The surface we are looking at belongs to the fatty-acid oxidation protein subunit alpha from Bacteroidota. Our minibinder covers a stretch of strand, loops and short helix, where nonpolar side chains and exposed backbone lie beside a few charged residues.

Here is the target: MEKLTRYQDAVINFMRRYVAETSQEIYHDEVQRRVLIDRENNSFQLLSSGWRGNHYLFGPIFHFDLIDGKIWIQCNNTEREIVDELMADGVDRQDIVLGFVAPAARAFSGFAVA

And here is the starting binder: MPRLKKVEELAKELEKEGFEVHVIYEDEERESLAIVPIISKEIVEKFDNAREAKEFGRKVAEEFIEALPEHLRERAEVYNYMFDGKVRVIIQVS

Backbone model:
């Protein structure tokens, strides 16, 4: 319970920190960014939606699932070093899975395979 | 799936220079694979900063993409990050 809540908070805080640190963009399209928090189902996402010029954007910037006590990074559509920030917040390397990496390659990621 | 000769040859050349390289064939019918060059701590330490070391990793990924058959190149996704003093590059053709 305490570990689960800490890991939930780590991913939520990361996404909120990301939004805050990138909120000074001077361009005001109709694009909105929402931190979606589902602690009950252990699913967390930063969603972008809206028009940027003539292009409609709808999709995750980040997505995390907590599965069996581990943080699965399912999506990172930025150049942000998510793992470094999570580990700085106390997440153990062995509790991180790069979910977007094919299963066979995860053994060489430096993080958990599952 | 037939072995990708140019990819394998590049992997062997880089291993002679101190890289750890894994070439993983996943699905023959989809022609899916992963290529994981890992740039050693000793090589990374020769760069002035992490950004330059990761840029070198990006260039290594570009060489592997060029070694792929042309029809696989646009299917390649690259993940490039630093961990434990090494630059890890993951090239996925899924």
């Amino acid at each position: 319970m305490e570990k689960l809540t800490r890991y939930q908070d780590a991913v939520i805080n990361f996404m909120r920190r990301y939004v805050a640190e990138t909120s000074q963009e001077i361009y005001h399209d109709e694009v909105q960014r929402r931190v979606l928090i589902d602690r009950e189902n252990n699913s967390f996402q930063l969603l972008s939606s809206g028009w940027r010029g003539n292009h409609y954007l709808f999709g995750p910037i980040f997505h995390f699932d907590l599965i069996d006590g581990k943080i699965w990074i399912q999506c990172n559509n930025t150049e942000r070093e998510i793992v470094d920030e999570l580990m700085a917040d106390g997440v153990d390397r062995q509790d991180i899975v790069l979910g977007f990496v094919a299963p066979a390659a995860r053994a060489f990621s430096g993080f958990a395979v599952a | 799936m037939p072995r990708l000769k140019k990819v394998e040859e590049l992997a062997k050349e880089l291993e002679k220079e101190g890289f750890e390289v894994h070439v993983i064939y996943e699905d023959e019918e989809r022609e899916s694979l992963a290529i994981v060059p890992i740039i050693s701590k000793e090589i990374v330490e020769k760069f002035d900063n992490a950004r330059e070391a990761k840029e070198f990793g990006r260039k290594v990924a570009e060489e592997f993409i060029e070694a792929l058959p042309e029809h696989l190149r646009e299917r390649a996704e690259v993940y490039n990050y630093m961990f434990d003093g090494k630059v890890r590059v993951i090239i996925q053709v899924s």

Every structure and every change in binding that follows is computed, and none is measured. We compare each variant with the reference, the best design up to that point. Edits always refer to the binder.

We begin with Y79K, in the binder's third strand, and per the model, binding moves downward. Lysine touches target Phe100, as tyrosine did. Binder Glu26 picks up target Ala104, but binder Gln92 loses its hydrogen bonds to the backbone of target Phe100 and Ala102, and its packing on Val101. The cost may lie in that indirect disturbance.

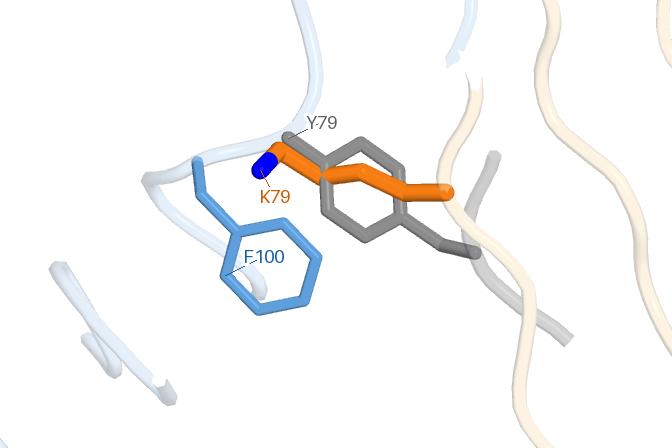
Y79K beside target Phe100, with the old side chain gray, the new one orange and target residues blue. The close-ups each come from a single predicted structure, whose polar contacts are dashed; the description keeps to bonds found in a majority of the models.

E26L, in the first strand, is predicted to outperform the reference. Glutamate only grazed target Ala102 and Ala104, whereas leucine settles against Ala102. A nonpolar side chain plausibly suits that small methyl group better than a charge does. This variant becomes the reference.

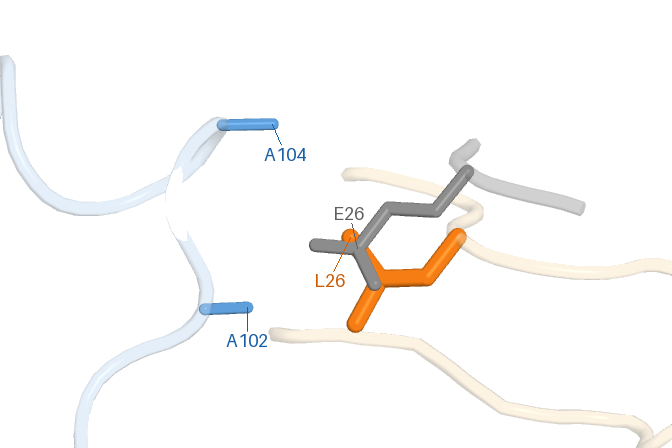
E26L with target Ala102 and Ala104.

F83A brings a predicted gain in affinity. In the third strand, phenylalanine reached target Met87, Arg93, Gly110 and Phe111. Alanine keeps only Phe111, while binder Arg88 now reaches Gly110. The contacts don't readily explain why less packing helps, but we carry the edit forward.

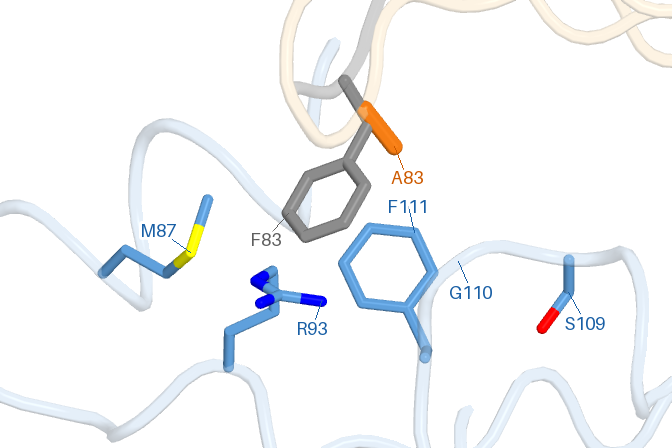
F83A among target Met87, Arg93, Gly110 and Phe111.

V23I/D84N/R88T/Q92L is probably a far worse binder, and it docks differently. Binder Leu92 lies on target Ala104 and Ala105, unable to make glutamine's hydrogen bonds. Thr88 gives up arginine's hold on target Phe108 through Gly110. Binder Asn84 makes a backbone hydrogen bond to the target's Asp84, and position 23 stays out of contact. The lost anchors are likely suspects, though we can't separate the edits.

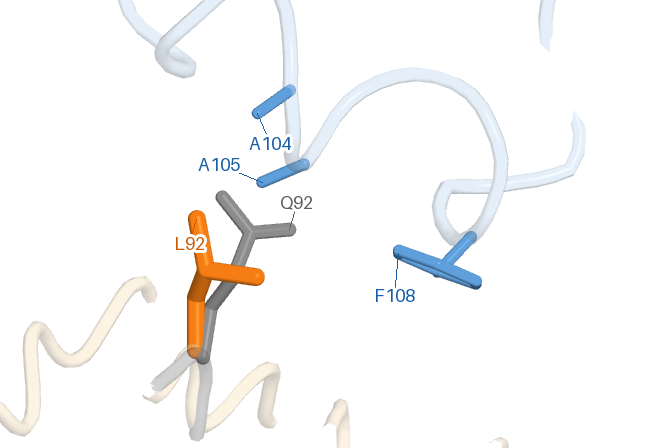
Q92L with target Ala104, Ala105 and Phe108, the old binder laid onto the new pose.

Let's talk about Y79K on the current reference. It is again predicted to hurt binding. Lysine keeps target Phe100 and adds a hydrogen bond to the backbone of Asn76, while binder Asp84 pairs with target Arg93. Those gains don't account for the outcome, and Tyr79 stays.

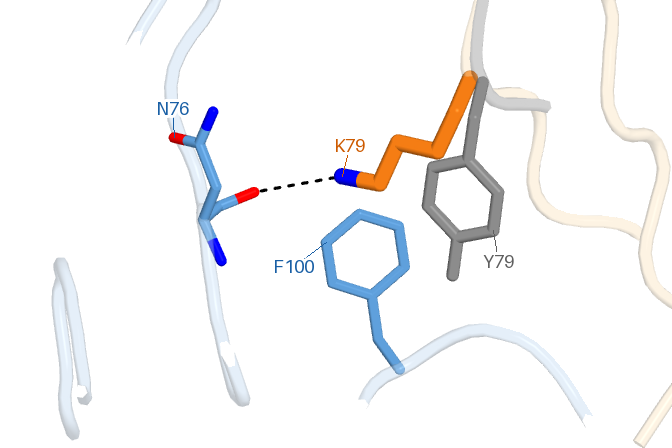
Y79K with target Asn76 and Phe100.

After A34M/Y81R/D84E/Q92E, modelled binding falls steeply. The model finds no convincing way to dock this variant, so we can only consider what is removed. Binder Tyr81 lay against target Leu98, Ser109 and Phe111 and hydrogen-bonded to the Ser109 backbone. Arginine would put a charge on that largely nonpolar patch, and glutamate at 92 lacks glutamine's hydrogen-bond donor. Binder Ala34 and Asp84 had only marginal contacts. No single edit can take the blame.

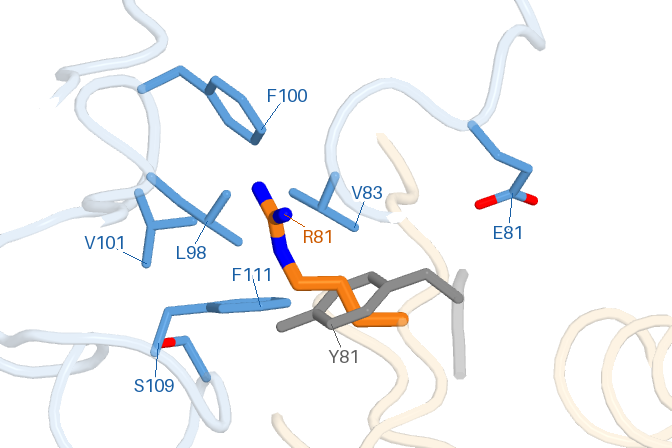
Y81R near target Leu98, Phe100, Ser109 and Phe111, the variant laid onto the earlier design's pose.

R88Y, in the fourth strand, roughly matches the reference in the prediction. Arginine's hydrogen bond to the backbone of target Phe108 goes, and the ring lies along Phe108, Ser109 and Gly110. Binder Asp84 gains packing on target Arg93, while Tyr81 loses it on Ser109. It looks like an even trade, and we keep the reference.

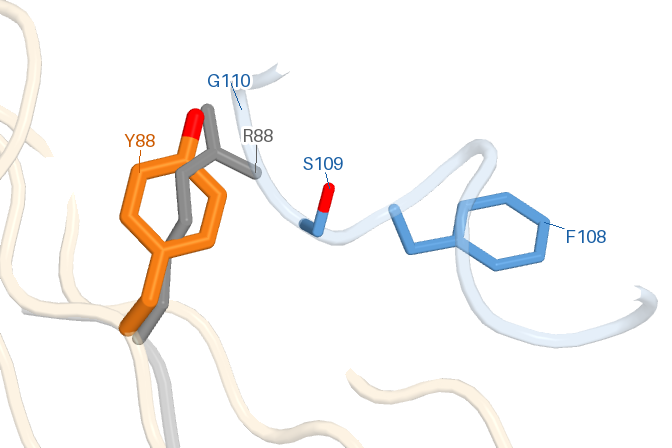
R88Y against target Phe108, Ser109 and Gly110.

Y79F/N80A/R88K/Q92Y gives a large predicted loss of affinity, and the pose shifts. Binder Tyr92 lands on target Ala104 and Ala105 without glutamine's backbone bonds, and Phe79 slides from target Phe100 to Val101 and Ala102. Binder Lys88 bonds to the target's Ser109 backbone but sits near the like charge of Arg93. Position 80 remains out of contact. Binder Ile24 loses both helix alanines, and target Phe108 trades binder His22 for Leu26 and Ala34. Replacing Gln92 again accompanies a displaced binder, which is suggestive without isolating it.

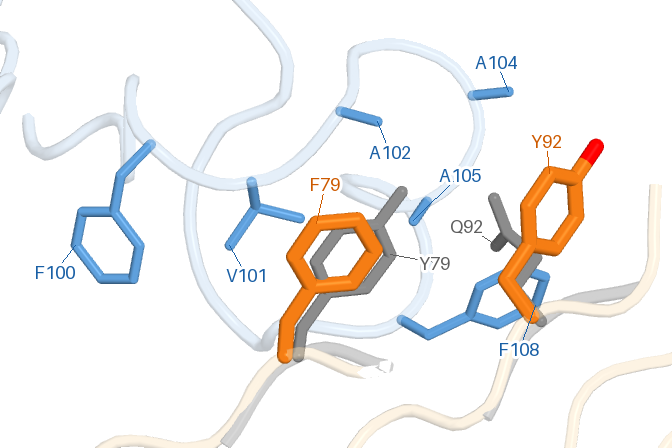
Q92Y and Y79F with target Phe100, Val101, Ala102, Ala104 and Ala105, the old binder laid onto the new pose.

A50K/Y79K/A83L/R88Y is probably a better binder. In the third helix, Lys50 forms a salt bridge with target Asp84, where alanine made no lasting contact. Binder Leu83 extends from target Phe111 to Arg93 and Gly110. Lys79 contacts target Asn76 and Phe100, and Tyr88 rests on Ser109, replacing arginine's broader contacts. Binder Arg58 also pairs with target Glu79, binder Asp84 pairs with Arg93, and Lys54 packs on Glu81, although Tyr81 loses its packing on Ser109.

Notice that Y79K alone was unfavorable and R88Y alone neutral. The gain may come from the other edits or from the combination. The whole set enters the reference.

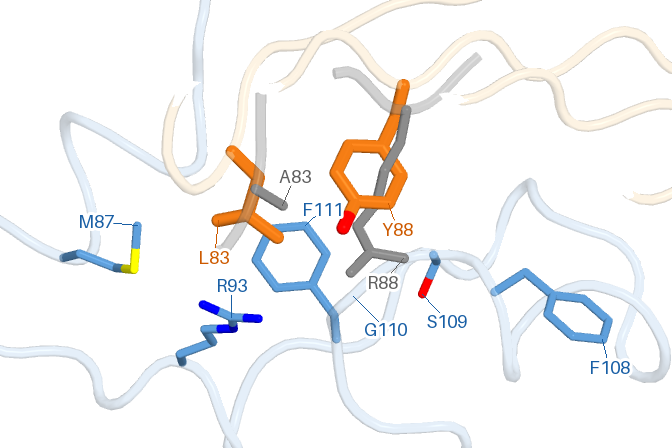
A83L and R88Y with target Arg93, Phe108, Ser109, Gly110 and Phe111.

Let's talk about M82R, which leaves predicted binding about where it is. Methionine brushed target Glu81 and Asp84. Arginine forms no salt bridge with either, only a backbone hydrogen bond to Glu81, and binder Lys50 loses its bridge. The changes may cancel, and Met82 stays.

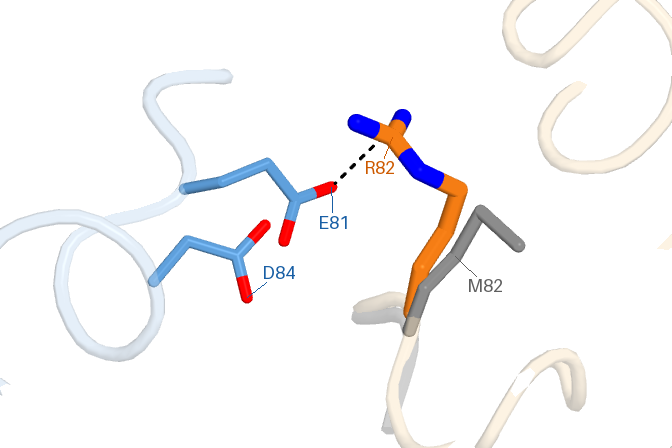
M82R near target Glu81 and Asp84.

With L83F, modelled binding moves neither up nor down. The ring keeps target Arg93 and Phe111 but loses Gly110. The salt bridges from binder Lys50 and Asp84 disappear, as does Lys54's packing on target Glu81, so these may count for little. Phenylalanine, whose removal helped earlier, is tolerated in this setting. We keep leucine.

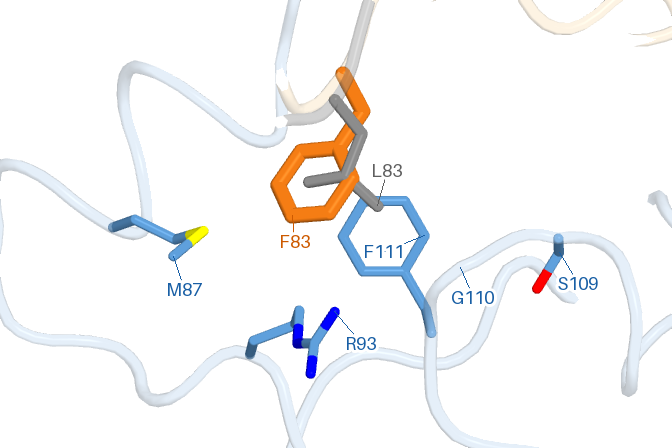
L83F among target Arg93, Gly110 and Phe111.

Y88Q is predicted to underperform the reference. Glutamine restores the hydrogen bond to the backbone of target Phe108 but gives up the packing on Ser109. Arginine and tyrosine both supplied that packing, so covering this loop seems to matter more than the bond.

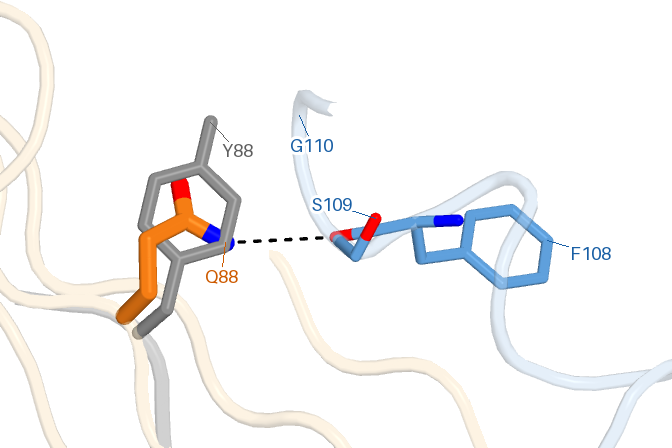
Y88Q against target Phe108, Ser109 and Gly110.

K79N comes out near parity in predicted affinity. Asparagine still touches target Phe100 but loses lysine's hydrogen bond to the Asn76 backbone. That bond appears dispensable, and the reference stands.

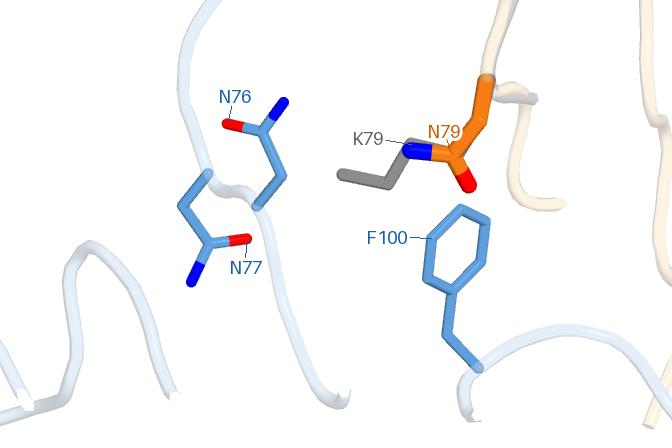
K79N with target Asn76, Asn77 and Phe100.

L26K/K50R/M82R/L83R is probably a far worse binder, with no reliable docked structure. The edits put charges in place of the leucines that covered target Ala102 and Phe111, and Arg83 would face the target's own Arg93. Those changes look more disruptive than M82R, neutral alone, or swapping arginine for the lysine that paired with target Asp84, but that is an inference.

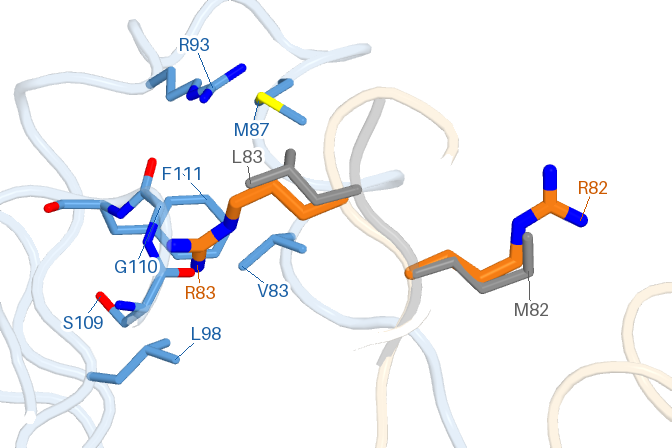
L83R and M82R near target Met87, Arg93 and Phe111, the variant laid onto the earlier design's pose.

Let's talk about I24W, in the first strand. It is predicted to hurt binding badly. Isoleucine fits against target Ala104, Ala105 and Phe108, while tryptophan keeps Ala104 and Phe108 but loses Ala105. Its broad, rigid ring is probably too large to seat against this helix.

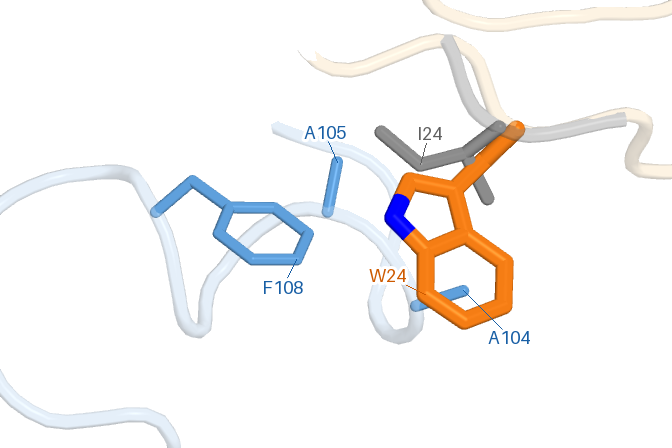
I24W against target Ala104, Ala105 and Phe108.

After D84W, in a binder loop, computed binding moves downward. Aspartate's salt bridge with target Arg93 gives way to ring packing on Arg93 and Gly110. Since that bridge vanished harmlessly with L83F, tryptophan's bulk may matter as much as the missing charge.

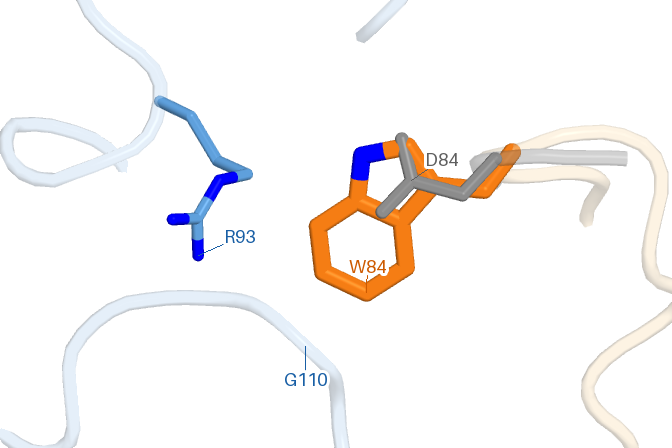
D84W with target Arg93 and Gly110.

R58L, in the third helix, about matches the reference in predicted binding. Arginine's salt bridge with target Glu79 goes, and leucine makes no lasting contact. In the reference, binder Lys54 also pairs with Glu79, which may make Arg58 redundant. The reference is unchanged.

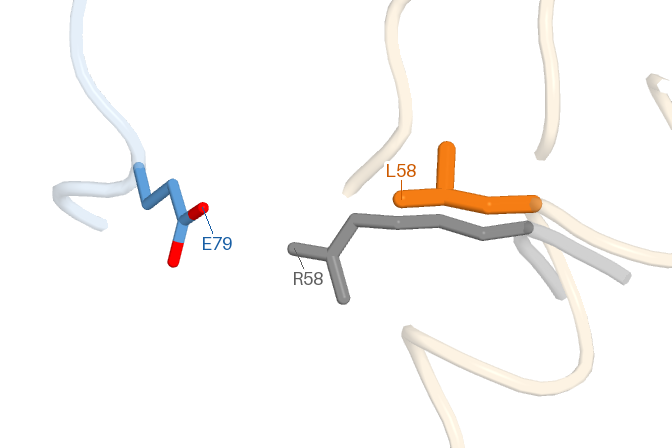
R58L near target Glu79.

The best design overall therefore carries E26L/A50K/Y79K/F83L/R88Y. It has a confidently modelled interface and is predicted to bind far better than the start.

Here is its sequence: MPRLKKVEELAKELEKEGFEVHVIYLDEERESLAIVPIISKEIVEKFDNKREAKEFGRKVAEEFIEALPEHLRERAEVKNYMLDGKVYVIIQVS

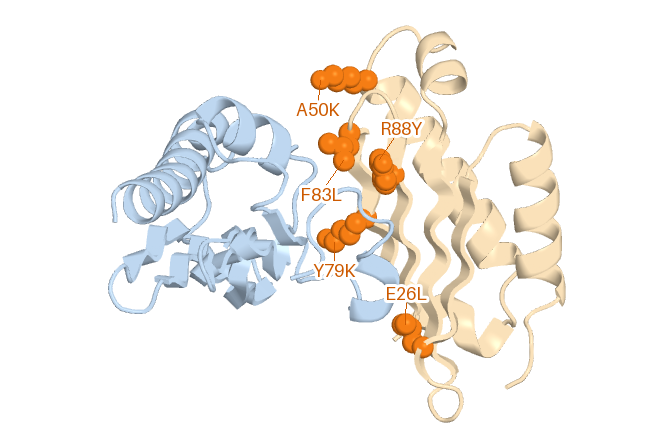
The whole final complex, with the target pale blue, the binder pale orange and side chains that differ from the start as orange spheres.

So what does this target want? The predictions favor moderately sized nonpolar side chains against its small helix and the adjoining loop: binder Ile24 on target Ala104, Ala105 and Phe108, and Leu26 on Ala102. They favor keeping binder Gln92 bonded to the backbone of target Phe100 and Ala102, and Tyr81 on Leu98 and Phe111, although those positions were only changed alongside others. Binder His22 and Ile90 cover target Phe108 and Val101, but were never varied.

Binder position 88 does best with a large side chain, tyrosine or arginine, lying on target Ser109. Position 83 accepts nonpolar residues of several sizes against target Phe111, and the preference at 79 depends on its setting. Around the rim, positive binder residues complement target Glu79, Glu81 and Asp84, and binder Asp84 complements Arg93, though individual bridges seem expendable. The predictions argue against tryptophan at binder position 24 or 84 and, more tentatively, against charges on the nonpolar patches or giving up Gln92.